# Substitutions in a minibinder against a hemerythrin-like domain-containing protein

The target is a hemerythrin-like domain-containing protein from Dysgonomonadaceae.

Target sequence, possibly one domain of the protein: MNQNRYKLDDVDYLPFMFGIEKIDSDHRHLIGIFNRMSEKADQEESTDFIKIIDELEKYSNFHFANEETLMKKANFDEIEEHVIQHQIFRQKINDFKTSIQFGSSTLEVEIVVFLRKWLLKHIIECDAKYVSSIKEYLNREEKNNLL

Starting minibinder, 64 residues: MSEKERKEAERELKFVEEMIDRLLEELQELLNRGAPKEAINSTIFEAIYYAREKEALKKILRNN

Here is the predicted structure of the unmutated complex.
Amino acid sequence: MNQNRYKLDDVDYLPFMFGIEKIDSDHRHLIGIFNRMSEKADQEESTDFIKIIDELEKYSNFHFANEETLMKKANFDEIEEHVIQHQIFRQKINDFKTSIQFGSSTLEVEIVVFLRKWLLKHIIECDAKYVSSIKEYLNREEKNNLL
Amino acid sequence: MSEKERKEAERELKFVEEMIDRLLEELQELLNRGAPKEAINSTIFEAIYYAREKEALKKILRNN
Repeated sequence: MNQNRYKLDDVDYLPFMFGIEKIDSDHRHLIGIFNRMSEKADQEESTDFIKIIDELEKYSNFHFANEETLMKKANFDEIEEHVIQHQIFRQKINDFKTSIQFGSSTLEVEIVVFLRKWLLKHIIECDAKYVSSIKEYLNREEKNNLL
Repeated sequence: MSEKERKEAERELKFVEEMIDRLLEELQELLNRGAPKEAINSTIFEAIYYAREKEALKKILRNN
């Protein structure tokens, strides 16, 4: 029996329960970044925290671009509202990075809690809305062999 | 769908929304104290379950 008998990192794990490999993989990576942010905030290692929030910013932008591409190809009808939520998140990260840069390091735990909750709620609720549309698109693409 | 069935679905939707909010609060607490990954993943899995129930209920209400 595999030591990872509760292998929730694959199809059965958290946001990748959607069954969209590209998106599910992105979500697993984002959760890993948030876990490391929490560890560094608790350890008060400001240099490492700044590096991890930069990593979060870069990967979330990558992930959002992947989602927006798929939503566009699938003609998801709420894409404009979804993109606005992505823009709000980007702005929050930028605001927090600015606050840390100007010496507000005592807010690191509060930053982790806010961003993690926002992203998790966004994945669980907002991203779920596009699942059927994207799956229908991907099924049509596979049947038609257009690529 | 009857008016009674619609009202029942609306109550279920509200309960499911409340369950999601509670699970997200629990998830944050688990993460803040560094709980084992199994406990964290179990809580997230439950939140996804209810998020899917929420979407199903919204589709029923929207289509009727």

Every structure and binding effect described here is a prediction from computation, not a measurement.

## Design 1: Ile44Met

Ile44 lies in the binder's second helix. The starting design cannot be placed reliably on the target, so its contacts are unknown. For Ile44Met, predicted binding is much higher.

Met44 packs against target Ile124. Methionine is unbranched and more flexible than isoleucine, which may help it fit this hydrophobic surface. This design becomes the template, the best design so far, on which further substitutions are made.

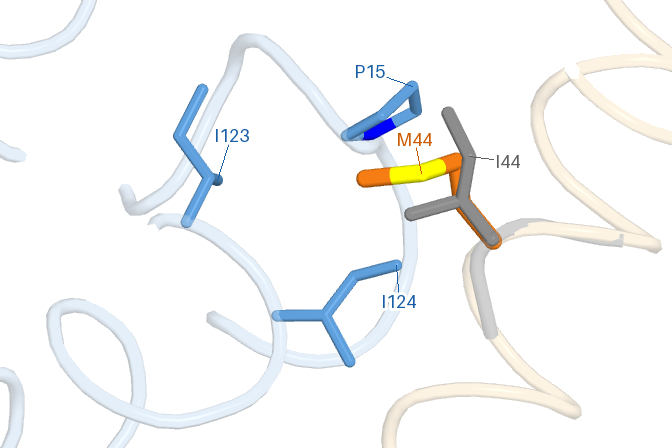
Ile44Met near target Pro15, Ile123 and Ile124, with the two designs superimposed, the old side chain gray, the new one orange and target residues blue. In every panel, a dashed line is a polar contact in that particular model; the text counts only contacts that most of the models share.

## Design 2: Leu24Ala

Leu24, in the binder's first helix, packs against target Lys117, Leu120, Lys121 and Ile124. Computed against the template, Leu24Ala is strongly negative for binding.

The model no longer finds a dependable binding position. Leucine can nestle among both hydrophobic residues and the carbon stems of lysines, whereas alanine's methyl group probably leaves that space unfilled. Leu24 stays.

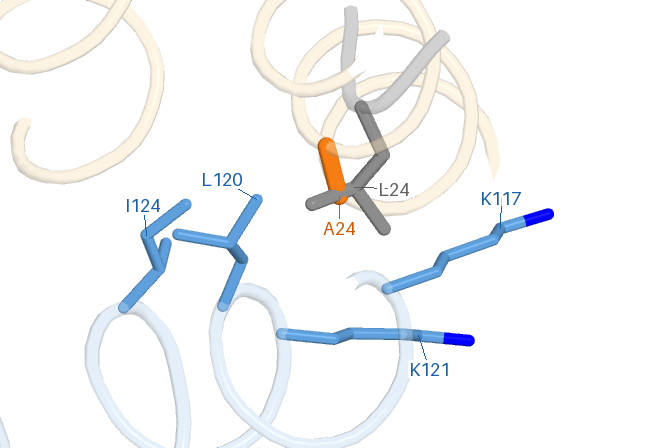
Leu24Ala with target Lys117, Leu120, Lys121 and Ile124.

## Design 3: Asn32Asp

Asn32, late in the binder's first helix, forms a hydrogen bond with target Arg116. Predicted affinity improves after Asn32Asp.

Asp32 forms a salt bridge with the same arginine. The two side chains are nearly identical in shape, so the gain probably comes from adding a negative charge where a positive partner is already within reach. The template now carries Met44 and Asp32.

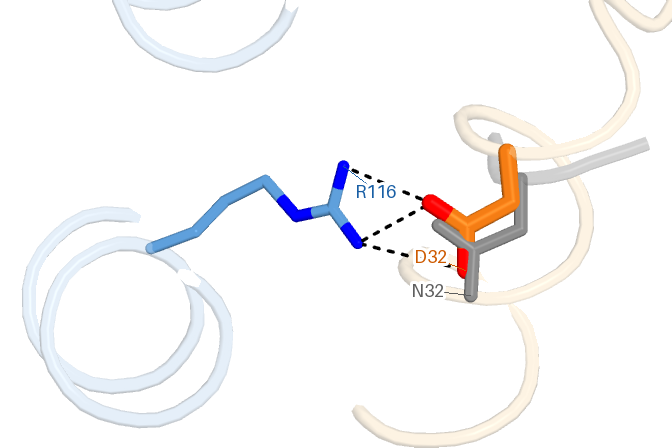
Asn32Asp with target Arg116.

## Design 4: Leu24Phe

In this template, binder Leu24 rests on target Lys117, Leu120 and Lys121. Leu24Phe is expected to weaken the complex greatly.

The binder shifts, and Phe24 lies against target Lys121, Ile124 and Glu125. Binder Leu27 gains contact with target Leu120, and binder Met44 with target Val11 and Leu14. However, binder Asp21 and Glu25 lose their salt bridges to target Lys117, and binder Gln28 loses its hydrogen bond to the backbone of target Val113. The ring seems to fit only by displacing the helix from its polar partners. The template is unchanged.

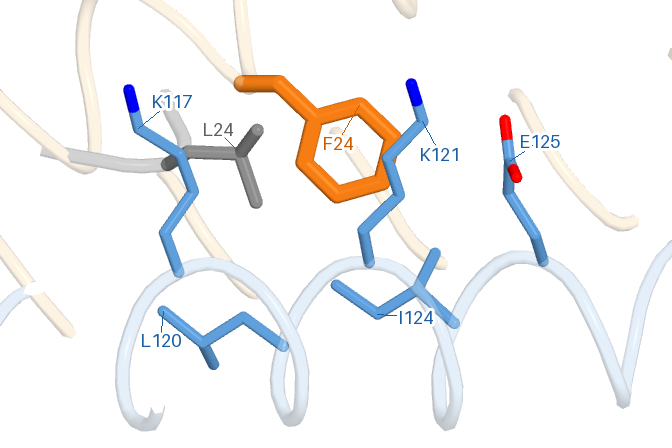
Leu24Phe with target Lys117, Leu120, Lys121, Ile124 and Glu125.

## Design 5: Asp21Val, Lys37Arg and Glu55Met

Asp21, in the binder's first helix, forms a salt bridge with target Lys117. In the second helix, Lys37 packs on target Tyr13, while Glu55 packs and pairs with target Lys129 and lies near the like-charged target Glu78. Judged against the template, these substitutions confer greatly diminished predicted binding.

No reliable complex emerges. Removing two salt-bridging carboxylates could be costly, but this design cannot separate that effect from the change at position 37. None of the three is kept.

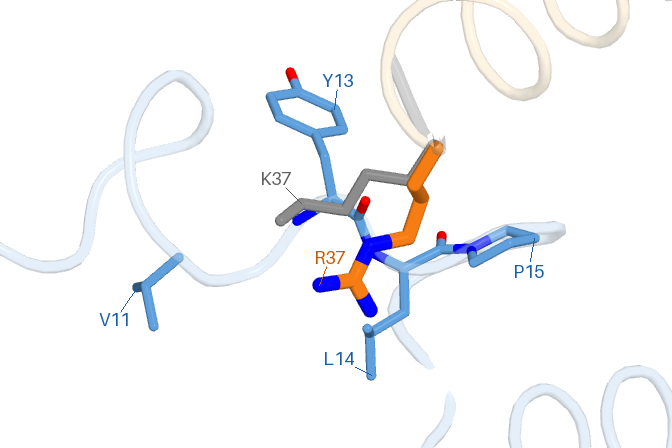
Lys37Arg with target Val11, Tyr13, Leu14 and Pro15, shown with the two designs superimposed.

## Design 6: Lys37Arg

Here only binder Lys37, which packs on target Tyr13, is replaced. Compared with the template, Lys37Arg produces much looser binding in the model.

Arg37 merely grazes target Arg5, the binder moves, and its Asp21 loses the salt bridge to target Lys117. Arginine preserves the charge, but its broad guanidinium group may not settle where lysine does. This substitution alone could account for the result of design 5, so that design says little about its other two. Lys37 stays.

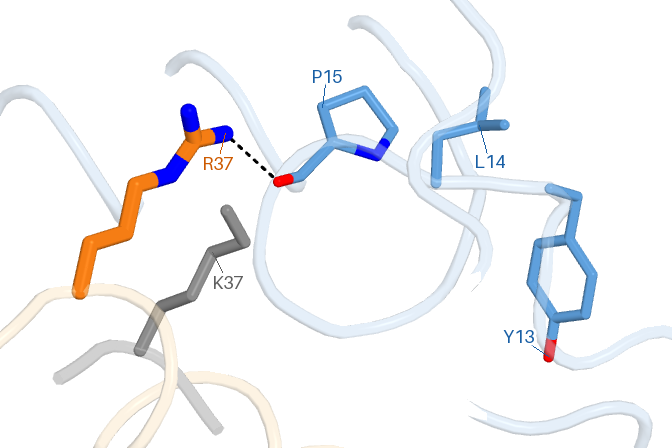
Lys37Arg with target Tyr13, Leu14 and Pro15.

## Design 7: Glu25Asp, Gln28Gly and Ile48Gln

In the binder's first helix, Glu25 forms a salt bridge with target Lys117. Gln28 packs on target Arg116 and Lys117 and hydrogen-bonds to Arg116 and the Val113 backbone. Ile48, in the second helix, packs on target Ile124. For the three substitutions together, predicted binding is higher.

Asp25 keeps the salt bridge and also packs on Lys117, Gly28 hydrogen-bonds to Arg116 through its backbone, and Gln48 only brushes target Pro15. Binder Leu27 gains packing on target Leu120, binder Asp32 a hydrogen bond to target Ser38, and binder Lys54 packing on target Glu125. Binder Leu31, Lys37 and Ala47 lose their packing on target Ile31, Tyr13 and Ile124, respectively.

Shorter side chains may let the first helix sit closer, although no single substitution can be credited. All three enter the template.

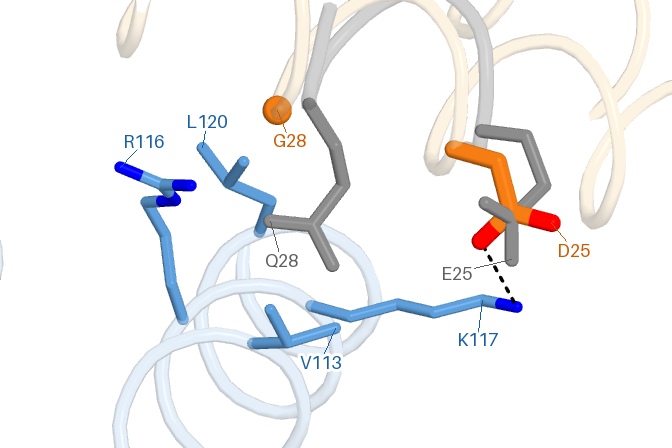
Gln28Gly and Glu25Asp with target Val113, Arg116, Lys117 and Leu120.

## Design 8: Leu24Gln

Binder Leu24 now packs against target Lys117, Lys121 and Ile124. The computed effect of Leu24Gln, relative to the template, is strongly negative for binding.

The binder's placement becomes uncertain. Glutamine is similar to leucine in size, but its amide needs hydrogen-bond partners that a site lined with carbon atoms probably cannot supply. Leucine is retained.

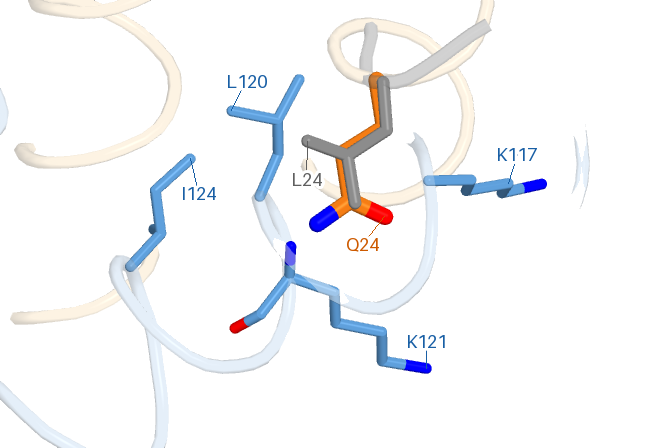
Leu24Gln with target Lys117, Leu120, Lys121 and Ile124.

## Design 9: Leu24Trp

Tryptophan next replaces binder Leu24 in its seat on target Lys117, Lys121 and Ile124. After Leu24Trp, predicted affinity is sharply reduced.

Again there is no trustworthy arrangement to inspect. Together, the substitutions here suggest a site selective for both shape and chemistry: alanine is too small, glutamine too polar, and the aromatic rings too bulky. The template keeps Leu24.

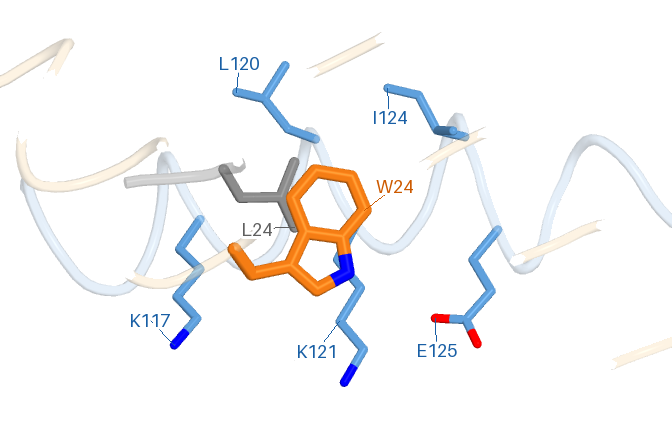
Leu24Trp with target Lys117, Leu120, Lys121, Ile124 and Glu125.

## Design 10: Asp21Trp, Gly34Leu and Lys37His

Binder Asp21 pairs with target Lys117. Gly34, in the loop between the binder's helices, makes a backbone hydrogen bond to target Tyr6, and binder Lys37 now just reaches target Asp10. This combination is expected to weaken the complex considerably.

Trp21 packs on target Lys117 and Lys121, Leu34 packs on target Arg5, and His37 packs and hydrogen-bonds with target Asp12. These contacts come at the price of a salt bridge, and binder Glu17 ends up near the like-charged target Glu125. Poorer charge matching may contribute, but the three effects cannot be separated. The template stands.

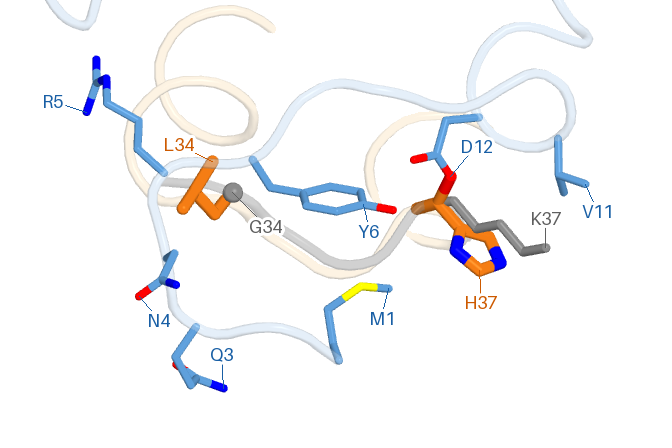
Lys37His and Gly34Leu with target Arg5, Tyr6, Val11, Asp12 and nearby residues.

## Design 11: Gly34Met

Binder Gly34 meets the target through its backbone hydrogen bond to Tyr6. Judged against the template, Gly34Met confers essentially no change in predicted binding.

Met34 makes no lasting contact with the target. The hydrogen bond therefore appears to contribute little, and the new side chain adds nothing evident. Gly34 remains.

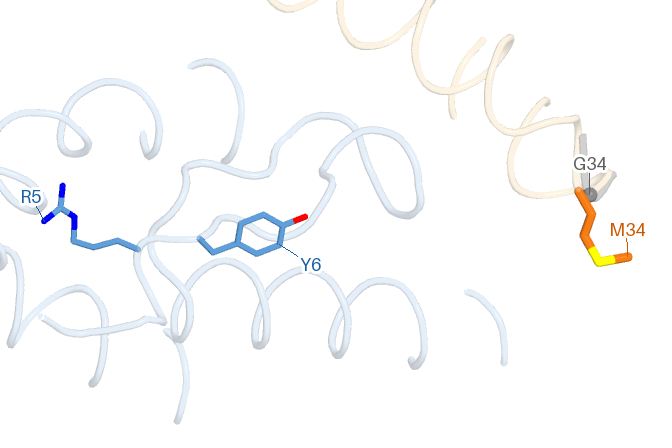
Gly34Met with target Arg5 and Tyr6.

## Design 12: Gly28Asp

The backbone of binder Gly28 hydrogen-bonds to target Arg116. Compared with the template, Gly28Asp produces far looser modelled binding.

Asp28 forms a salt bridge with Arg116, so the contacts alone do not explain the loss. Glutamine occupied this position in earlier templates, but the present arrangement may leave less room, or a carboxylate may compete with binder Asp32 for the same arginine. A new salt bridge is no guarantee of improvement, and Gly28 stays.

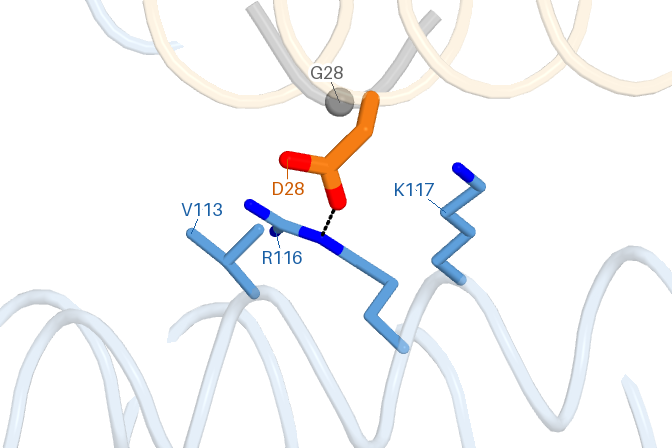
Gly28Asp with target Val113, Arg116 and Lys117.

## Design 13: Asp25Met

Binder Asp25 packs against target Lys117 and forms a salt bridge with it. For Asp25Met, predicted binding is lower.

Met25 packs on target Val113 and Lys117 but cannot pair with the lysine's charge. Elsewhere, binder Glu55 is no longer close to target Glu78. Neither the extra packing nor the relief of that repulsion seems to repay the lost salt bridge. Asp25 is kept.

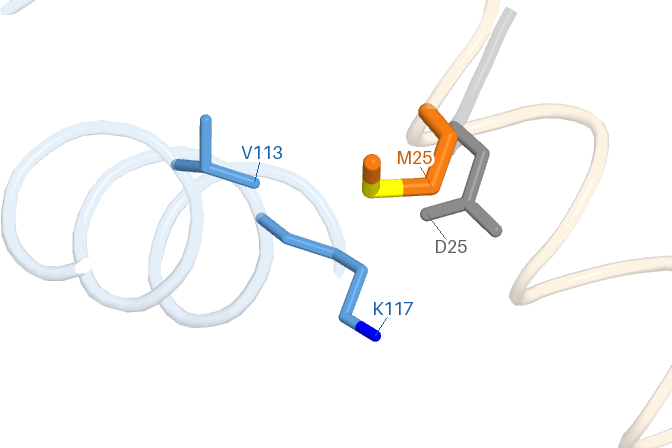
Asp25Met with target Val113 and Lys117.

## Design 14: Ala47Phe

Ala47, in the binder's second helix, makes only slight contact with target Ile124. Computed against the template, Ala47Phe is strongly negative for binding.

The model cannot dock this design with confidence. A light contact need not mean spare room, and the ring probably crowds the target helix that carries Ile124. Ala47 stays.

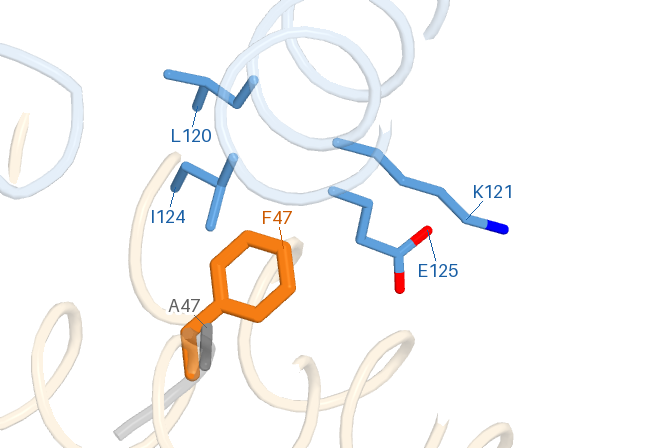
Ala47Phe with target Leu120, Lys121, Ile124 and Glu125.

## Design 15: Ala35Asn

Ala35, in the binder's loop, grazes target Tyr6. Predicted affinity after Ala35Asn is about the same.

Asn35 touches Tyr6 just as lightly, and binder Asn41 gains packing on target Pro15. Position 35 appears peripheral enough to accept a small polar group without benefit or penalty. The substitution is not adopted.

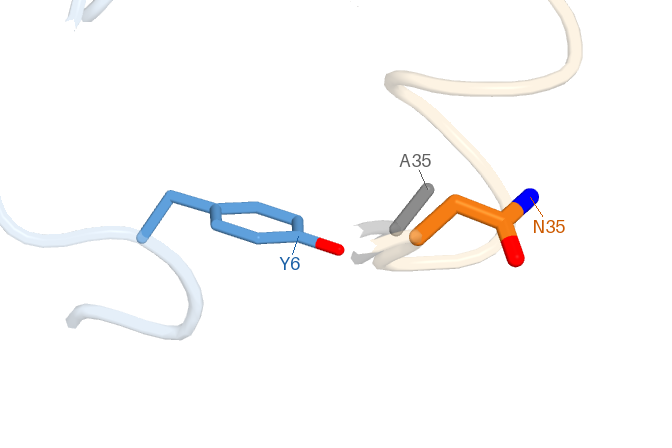
Ala35Asn with target Tyr6.

## Design 16: Phe45Val

Phe45, in the binder's second helix, packs on target Pro15. Phe45Val is expected to leave the complex about as strong as before.

Val45 has no persistent target contact. Aromatic rings often stack favorably on proline, but this pairing seems dispensable, perhaps because binder Met44 also covers Pro15 in the template. Phe45 is retained.

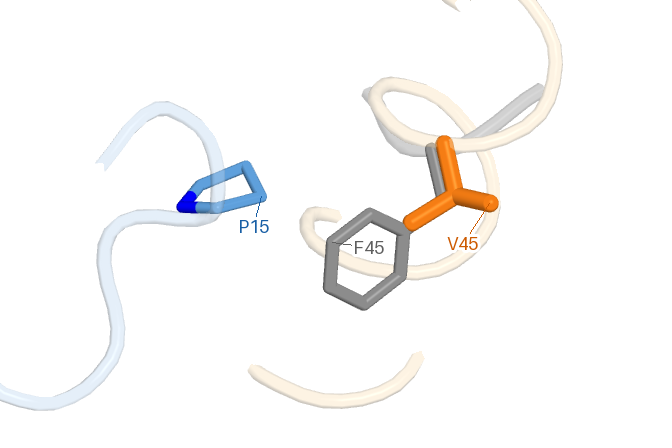
Phe45Val with target Pro15.

## Design 17: Glu55Ser

Binder Glu55 packs on target Lys129 and forms a salt bridge with it, while lying near target Glu78. Judged against the template, Glu55Ser confers diminished predicted binding.

The short, neutral Ser55 scarcely reaches Lys129. Binder Lys58 also ceases to lie near that lysine, so two like-charge approaches disappear. The salt bridge and packing apparently matter more than either repulsion, and Glu55 stays.

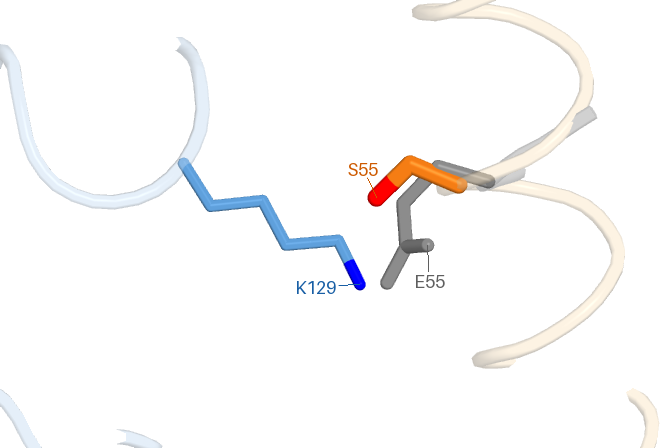
Glu55Ser with target Lys129.

## Design 18: Gly34Ile

A branched side chain now replaces binder Gly34, whose backbone bonds to target Tyr6. Compared with the template, Gly34Ile produces roughly equivalent modelled binding.

Ile34 holds no regular target contact. Binder Asn41 gains packing on target Pro15, binder Leu24 loses touch with target Ile124, and binder Lys58 moves away from target Lys129. As with methionine, the loop seems tolerant, which suggests that Gly34Leu was not the main problem in design 10. The template is unchanged.

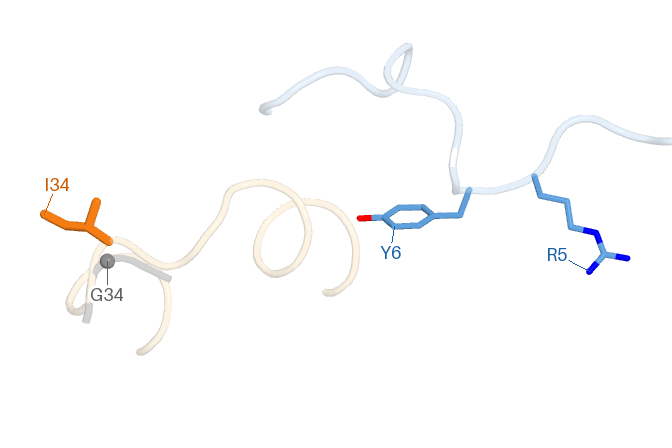
Gly34Ile with target Arg5 and Tyr6.

## Design 19: Asp25Met, Leu27Trp and Glu55Arg

Binder Asp25 and Glu55 form salt bridges with target Lys117 and Lys129, respectively, and Leu27, in the first helix, packs on target Leu120. For this combination, predicted binding is lower.

Met25 packs on target Val113 and Lys117, Trp27 spreads across target Leu8, Phe16, Arg116 and Leu120, and Arg55 packs on Lys129 without a salt bridge. Binder Asp21 gains a salt bridge to target Lys121, binder Met44 reaches target Leu120, and binder Lys58 moves away from Lys129.

The added contacts apparently fail to offset the two lost charge pairs. Asp25Met is unfavorable by itself, however, so the separate effects of Trp27 and Arg55 remain unknown. None is kept.

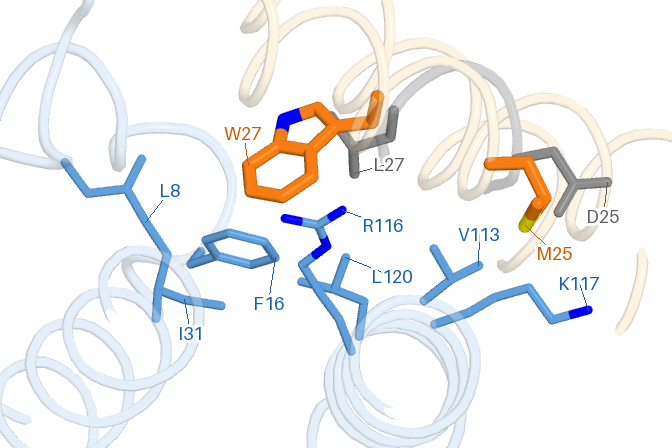
Leu27Trp and Asp25Met with target Leu8, Phe16, Ile31, Val113, Arg116, Lys117 and Leu120.

## What the target asks of a binder

The best design overall is design 7, which carries Glu25Asp, Gln28Gly, Asn32Asp, Ile44Met and Ile48Gln. It has a confidently modelled interface and is predicted to bind far better than the starting design.

Final sequence: MSEKERKEAERELKFVEEMIDRLLDELGELLDRGAPKEAINSTMFEAQYYAREKEALKKILRNN

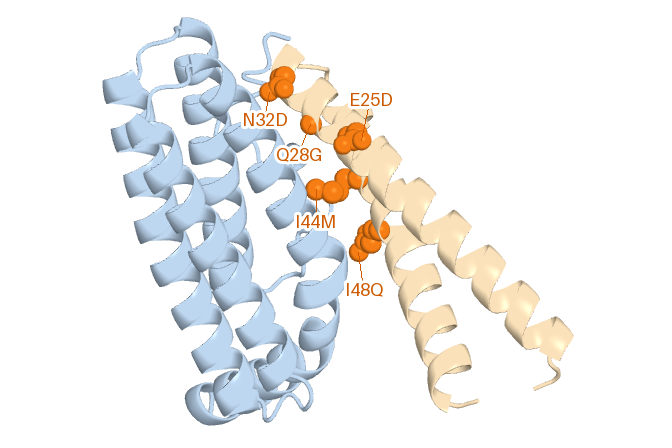
The final complex, with the target pale blue, the binder pale orange and the side chains that differ from the start as orange spheres.

The predictions favor a closely fitted hydrophobic center. Binder position 24 needs leucine, among the residues tried, against target Lys117, Lys121 and Ile124. Methionine is preferred to isoleucine at binder position 44, where it finally rests on target Pro15 and Phe16. Binder Leu27 and Ala51 add packing on target Leu120 and Ile124, respectively.

Around this center, the predictions favor acidic side chains facing the target's basic ones: Asp32 with target Arg116, Asp25 with target Lys117 and Glu55 with target Lys129. Binder Asp21 also pairs with target Lys117, and binder Lys54 with target Glu125, although neither is tested alone. Binder positions 34, 35 and 45 tolerate the single substitutions tried without predicted gain.

The changes to avoid in the binder are aromatic rings at 24 or 47, a small or polar residue at 24, aspartate in place of Gly28, arginine in place of Lys37, and loss of the carboxylate at 25 or 55. On this target, the predictions favor side chains that match the available space and charge over those that simply touch more surface.